Shaping a nanobody against a helix-turn-helix domain

Let us start with a phenylalanine. It sits at the end of a helix, just before a glycine leads the chain into a loop, and with nonpolar residues from another helix it offers a binder a small greasy patch. It belongs to our target, a helix-turn-helix domain protein from Acidobacteriaceae.

Here is the target sequence, which may be one domain of the protein: MNLSSVGIPSNTNGQDASVNQSYSLPRDISSRFGRRLRELRQSRNLTQLAMAEQFGIDRSFISDVECGRKSISLPTLEVMALGFKLSLSDILRGI

And here is the starting nanobody: DVQLQASGGGSVQAGGSLRLSCVASQNISDFLALGWYRQVPGSQRERVALINIASAKYAGSVEGRFTISRDNAKNSIYLQMNNLKPEDSAVYYCRAANLRIYWGQGTQVTVSS

Numbering runs sequentially along each chain and follows no antibody scheme. Every structure and effect you will meet is computed, and none has been checked by experiment.

Our phenylalanine is Phe55. In the starting model, binder Leu32 in CDR1 rests against it and against target Leu82 and Gly83. From CDR2, Asn52 hydrogen bonds to the target backbone at Phe55 and Gly56 and leans on Val79, while Leu50 meets target Gly56, Ile53 meets Glu78 and Val79, and Ala54 meets Pro75. Framework Arg47 forms a salt bridge with target Asp58, and Arg95 in CDR3 hydrogen bonds to the backbone of target Glu53. All mutations are in the binder, and each variant is built on, and compared with, the best design so far.

Variant 1. We begin in CDR3 with Arg100 to Gly, and predicted binding is essentially unchanged. Neither residue keeps a steady contact with the target, so the long side chain appears dispensable. A salt bridge appears between binder Lys57 and target Asp58, without clear benefit. We keep the starting design.

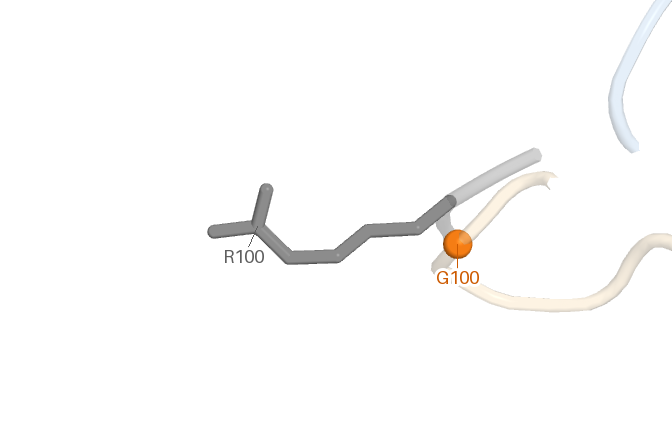
Arg100 to Gly, with the old side chain gray and the new one orange; target residues, blue in these close-ups, are too distant to appear here. The close-ups each come from a single predicted structure, whose polar contacts are dashed; the text goes by what most predictions agree on, which may be fewer bonds.

Variant 2. Ala97 to Ser, also in CDR3, is predicted to strengthen binding. Alanine only grazes target Glu53 and Gln54, whereas serine hydrogen bonds to their backbone and nestles against Gln54. Carbonyls near the end of a helix often lack partners, and a small hydroxyl seems well suited to supply one. Ser97 is carried forward.

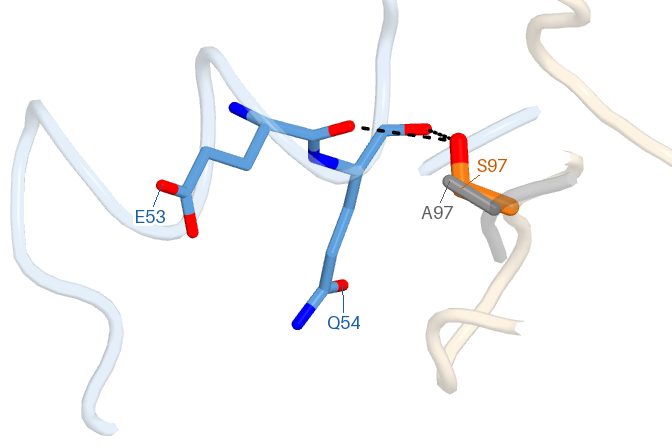
Ala97 to Ser, beside target Glu53 and Gln54.

Variant 3. With Ala54 to Leu in CDR2, the nanobody is predicted to bind worse. Alanine lies against target Pro75, and with leucine the complex has no reliable placement. A methyl group may be all that fits comfortably beside that rigid ring. Ala54 stays.

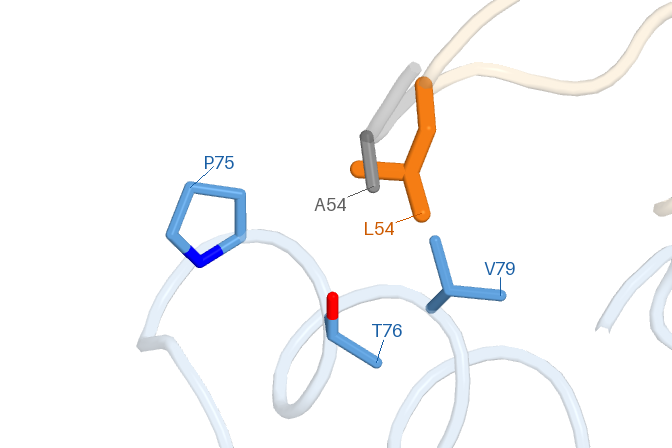
Ala54 to Leu, with target Pro75, Thr76 and Val79.

Variant 4. Leu32 to Asn in CDR1 comes with Leu50 to Met in CDR2, and predicted binding is reduced. Leu32 covers target Phe55, Leu82 and Gly83, and Leu50 rests on Gly56; where their replacements sit is uncertain. A polar amide is plausibly a poor match for the greasy patch, but methionine may share the blame. We keep neither.

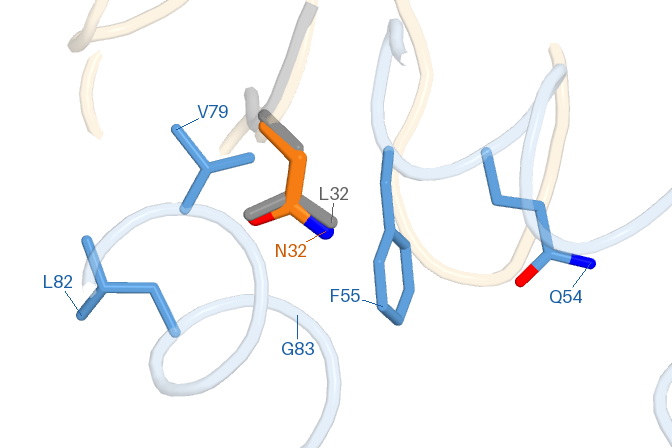
Leu32 to Asn, near target Phe55, Val79, Leu82 and Gly83.

Variant 5. Pairing Leu32 to Met with Asn52 to Phe, in CDR2, is predicted to be severely damaging. No dependable arrangement emerges, so we reason from the old contacts. Methionine keeps the nonpolar character facing target Phe55, but phenylalanine cannot reproduce asparagine's hydrogen bonds to the backbone of Phe55 and Gly56. That makes position 52 the likelier cause, and both mutations are dropped.

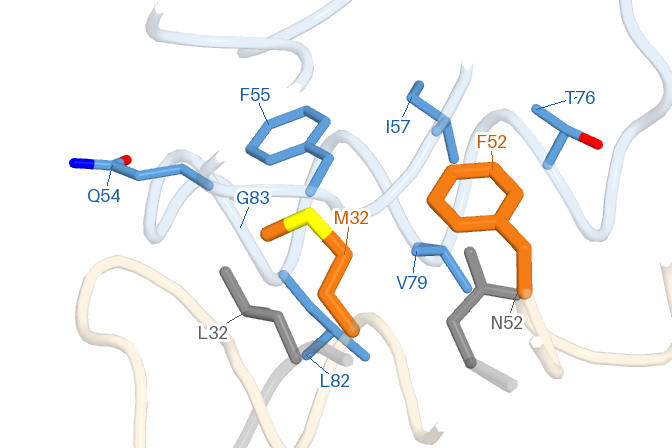
Leu32 to Met and Asn52 to Phe, among target residues including Phe55, Ile57, Val79 and Leu82.

Variant 6. Ser97 to Val is predicted to weaken binding. Valine has no hydroxyl to offer the backbone of target Glu53 and Gln54, and its branch may crowd the helix end. This is an inference, since the new complex is poorly defined. Serine remains.

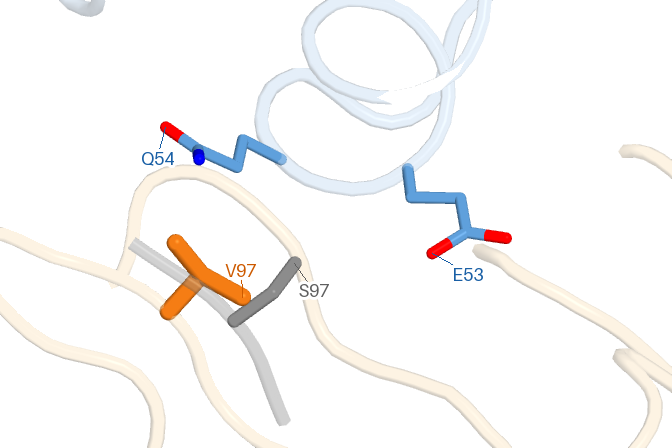
Ser97 to Val, next to target Glu53 and Gln54.

Variant 7. Now take Asn52 to Asp, for which predicted binding is sharply reduced. The model cannot settle on a binding mode, but the chemistry is instructive. Aspartate has nearly the shape of asparagine, yet trades a hydrogen bond donor for a negative charge. The target backbone at Phe55 and Gly56 probably needs that donor, so shape alone appears insufficient. Asn52 stays.

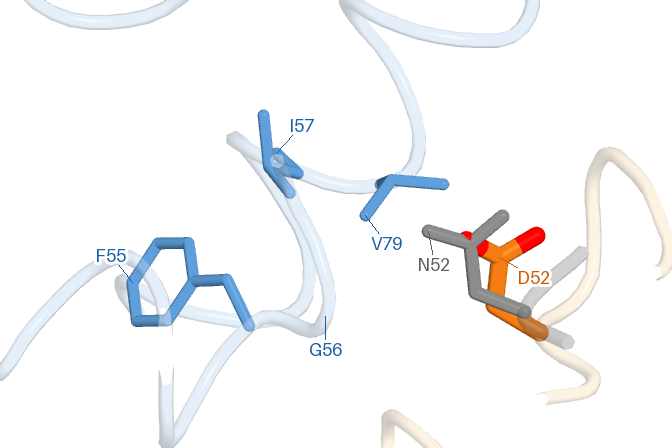
Asn52 to Asp, with target Phe55, Gly56, Ile57 and Val79.

Variant 8. Ala33 to Ile in CDR1, together with Ser97 to Asn, is predicted to be very harmful. Ala33 just brushes target Gln54, Phe55 and Gly56, while Ser97 bonds to the neighbouring backbone. Both replacements are larger and could hold the binder away from this stretch, though we have no trustworthy structure and cannot separate their effects. Neither is retained.

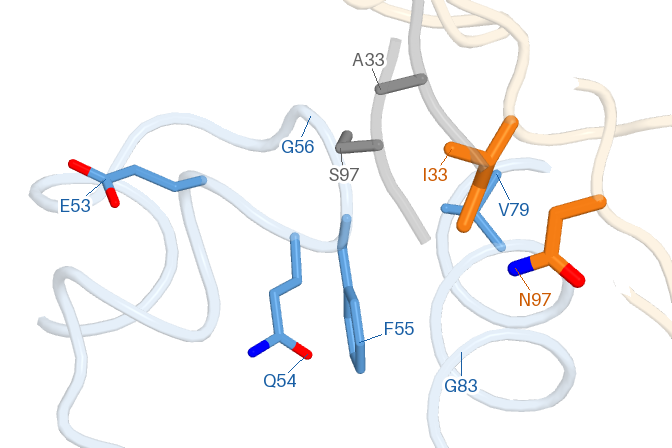
Ala33 to Ile and Ser97 to Asn, with the target stretch from Glu53 to Gly56.

Variant 9. For Ile101 to Pro in CDR3, predicted binding is reduced. Isoleucine leans on target Glu53, and the proline variant cannot be placed with confidence. Proline may give up that contact, or its constrained backbone may bend the loop unfavourably. We keep isoleucine.

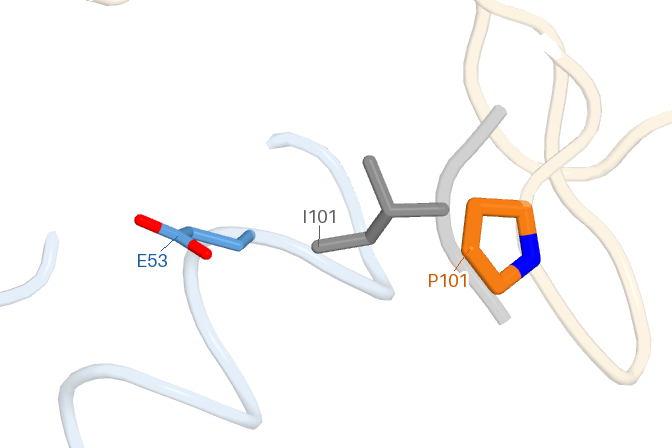
Ile101 to Pro, beside target Glu53.

Variant 10. Combining Asn52 to Arg with Ser97 to Phe gives a design predicted to bind far worse. The original residues are both compact partners for the target backbone between Glu53 and Gly56. Their replacements are probably too bulky for such close work, although the resulting geometry is unresolved. The pair is discarded.

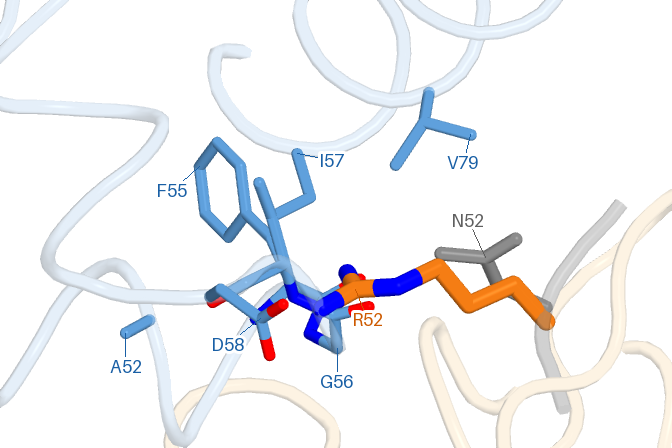
Asn52 to Arg, with the variant laid onto the earlier design's pose, near target Phe55, Gly56, Ile57 and Asp58.

Variant 11. Leu32 to Met with Leu50 to Arg is predicted to be harmful. The leucines cover the target's Phe55 patch and Gly56, and no clear picture replaces those contacts. Burying a charge against glycine could be costly, as could putting flexible methionine on the patch. Both leucines stay.

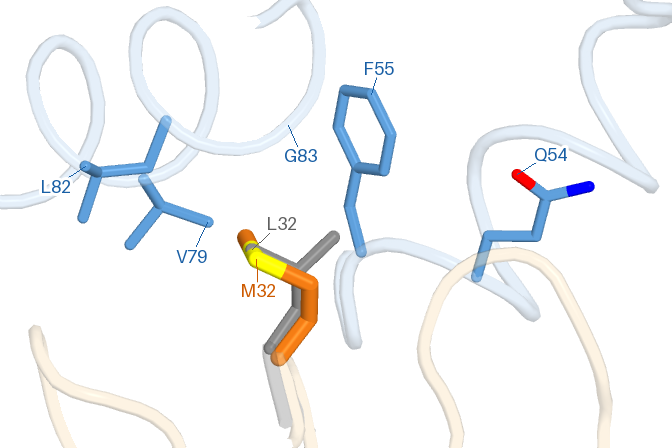
Leu32 to Met, facing target Phe55, Val79, Leu82 and Gly83.

Variant 12. Leu32 to Val arrives with Ile53 to Arg in CDR2, and predicted binding is improved. Valine keeps contact with target Phe55, Leu82 and Gly83 and adds Val79. Where isoleucine simply lay against target Glu78 and Val79, arginine forms a salt bridge with Glu78 and rests on Leu82. Its charged tip and nonpolar stem seem to suit this edge of the patch, though neither mutation is tested alone. Elsewhere, binder Lys57 gains a hydrogen bond to the target's Gly56 backbone and binder Ile101 meets Gln54, while the Arg47 salt bridge and the bond from Ser97 to target Glu53 disappear. This becomes the best design so far.

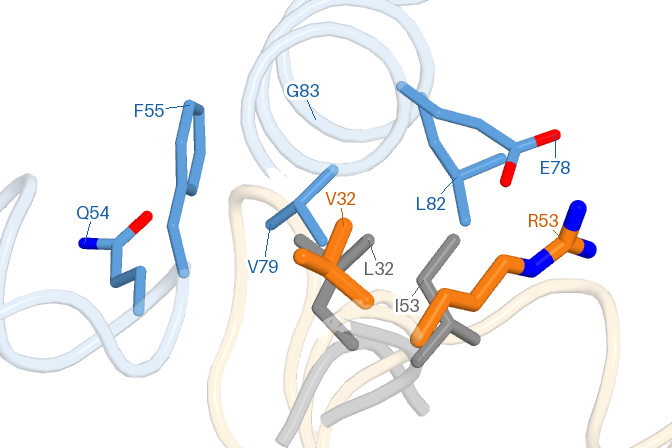
Leu32 to Val and Ile53 to Arg, with target residues including Phe55, Glu78, Val79 and Leu82.

Variant 13. In CDR3, Ser97 to Thr plus Asn98 to Val is predicted to weaken binding greatly. Threonine still touches target Gln54 but loses the hydrogen bond to its backbone, despite having a hydroxyl. Position 98 shifts from skimming Gln54 to skimming target Lys85, against which binder Leu99 now settles. Branched side chains may be nudging the loop out of position, and either could be responsible. We keep neither.

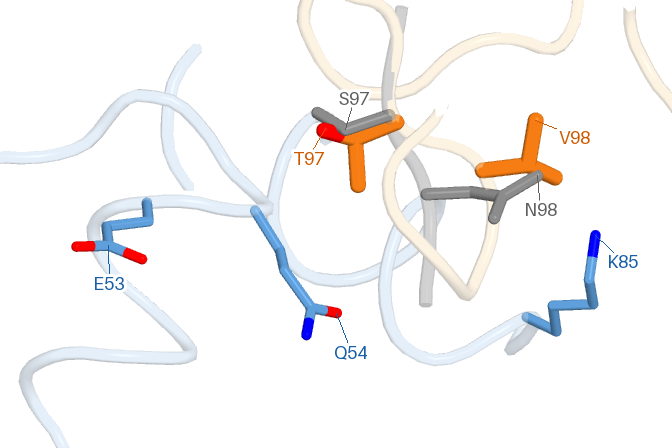
Ser97 to Thr and Asn98 to Val, with target Glu53, Gln54 and Lys85.

Variant 14. Val32 to Ala plus Arg100 to Gly is predicted to be highly advantageous. The local contacts do not explain it: alanine keeps target Phe55 and Leu82 but gives up Val79 and Gly83, and position 100 only grazes Gln54 either way. The gains appear elsewhere. Target Glu53 acquires a hydrogen bond from framework Tyr37 and a salt bridge with binder Arg95, and the backbone of binder Asn98 bonds to target Gln54. Perhaps less bulk lets the nanobody settle more closely. Gly100 alone made little difference in variant 1, but on another background, so we cannot credit alanine alone. Both are carried forward.

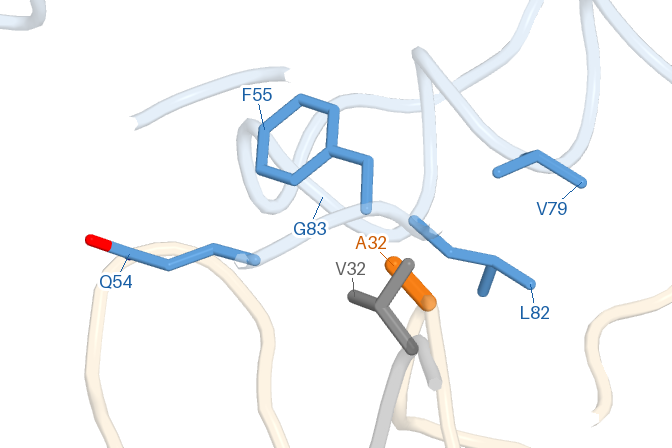
Val32 to Ala, near target Phe55, Val79, Leu82 and Gly83.

Variant 15. With Leu50 to Tyr and Ser97 to Arg, predicted binding is greatly reduced. Leu50 lies on target Gly56 and Ser97 bonds to the backbone of Gln54, so both work close to the target's main chain. Larger residues may not fit there, although the model offers no firm arrangement to inspect. Both are set aside.

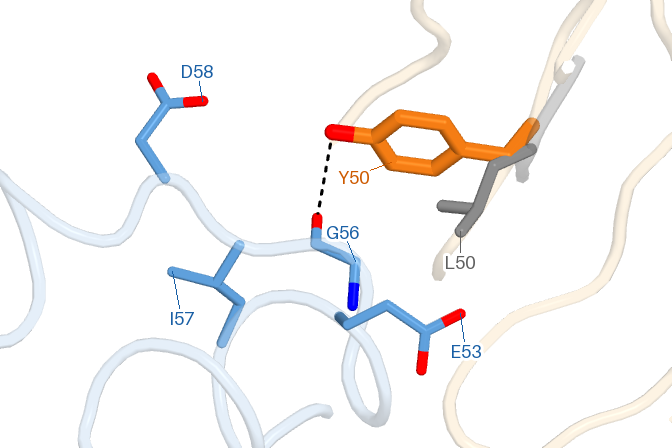
Leu50 to Tyr, with target Glu53, Gly56, Ile57 and Asp58.

Variant 16. Phe31 to His in CDR1, alongside Arg95 to Pro in CDR3, is predicted to be strongly damaging. Phe31 has only a glancing contact with target Leu82, whereas Arg95 holds Glu53 by both charge and backbone. Proline can do neither and may distort the base of the loop. It is the natural suspect, but the docking is uncertain and histidine is not cleared. Neither is kept.

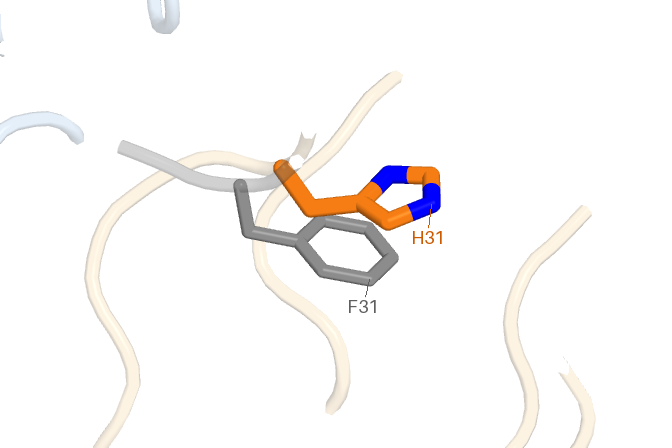
Phe31 to His, with the variant laid onto the earlier design's pose and no target residue near enough to draw.

Variant 17. Ser29 to Arg in CDR1 is predicted to be tolerated, with no clear gain. Either side chain scarcely reaches target Leu82, which suggests a position on the rim with room to spare. Ser29 stays.

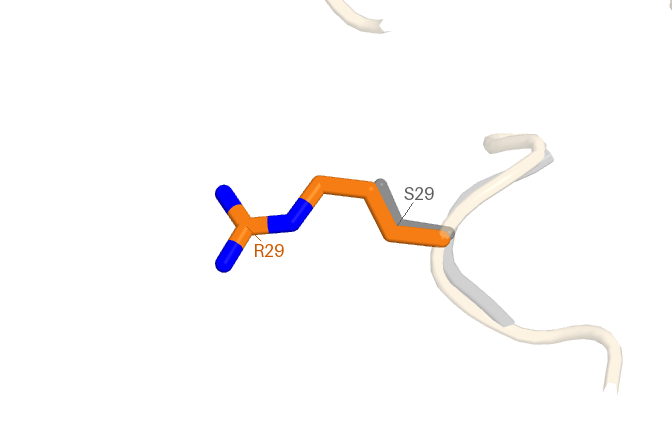
Ser29 to Arg, with no target residue close enough to show.

Variant 18. Asn52 to His with Gly100 to Leu is predicted to bind much worse. Histidine touches target Gly56 and Val79 and preserves the hydrogen bond to the Gly56 backbone, but loses the one to Phe55. Leucine, like glycine, hardly meets target Gln54. The missing bond fits our other results at position 52, though lost flexibility at position 100 may also matter. Both mutations are dropped.

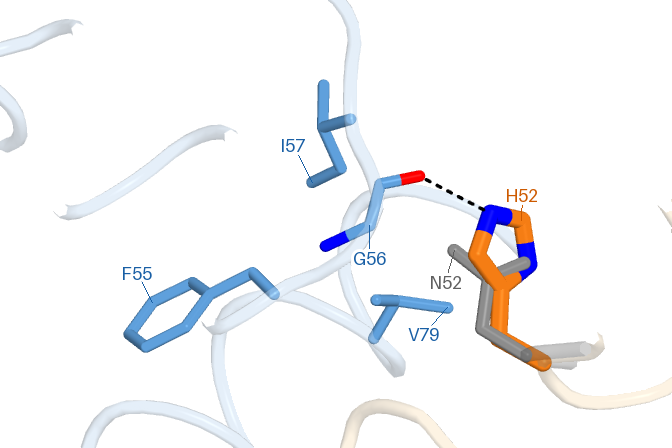
Asn52 to His, with target Phe55, Gly56, Ile57 and Val79.

The best design overall is therefore variant 14, which is predicted to bind far better than the start. It carries Leu32 to Ala, Ile53 to Arg, Ala97 to Ser and Arg100 to Gly, and its interface is modelled with confidence.

Here is its sequence: DVQLQASGGGSVQAGGSLRLSCVASQNISDFAALGWYRQVPGSQRERVALINRASAKYAGSVEGRFTISRDNAKNSIYLQMNNLKPEDSAVYYCRASNLGIYWGQGTQVTVSS

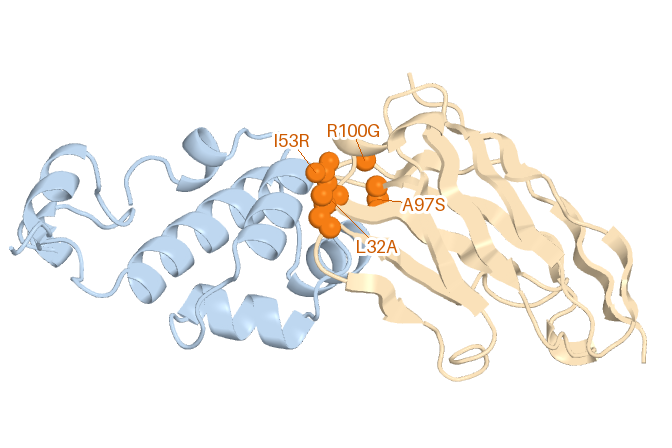
The whole final complex, with the target pale blue, the binder pale orange and the side chains that differ from the start as orange spheres.

So what does this target want? The predictions favor compact hydrogen bond donors facing its exposed backbone from Gln54 to Gly56, namely binder Asn52 and Ser97, with support from the longer Lys57. They favor positive partners for its glutamates: binder Arg53 for Glu78, and binder Arg95, helped by Tyr37, for Glu53. Small nonpolar residues suit the close approaches, with binder Ala32 and Ala33 on Phe55 and Ala54 on Pro75, while binder Leu50 covers Gly56. In CDR3, Asn98, Leu99 and Ile101 gather around target Gln54, and Leu99 also lies against target Arg44 and Phe84 and pairs its backbone with Gly83.

The same predictions argue against replacing Asn52 or Ser97, even with close relatives, against enlarging binder position 54, and against proline at 101. Bulk at 33 or 50 and proline at 95 also look unfavorable, though that evidence comes only from paired mutations. Above all, they favor a binder that sits close to the helix end at Phe55 and gives its backbone partners.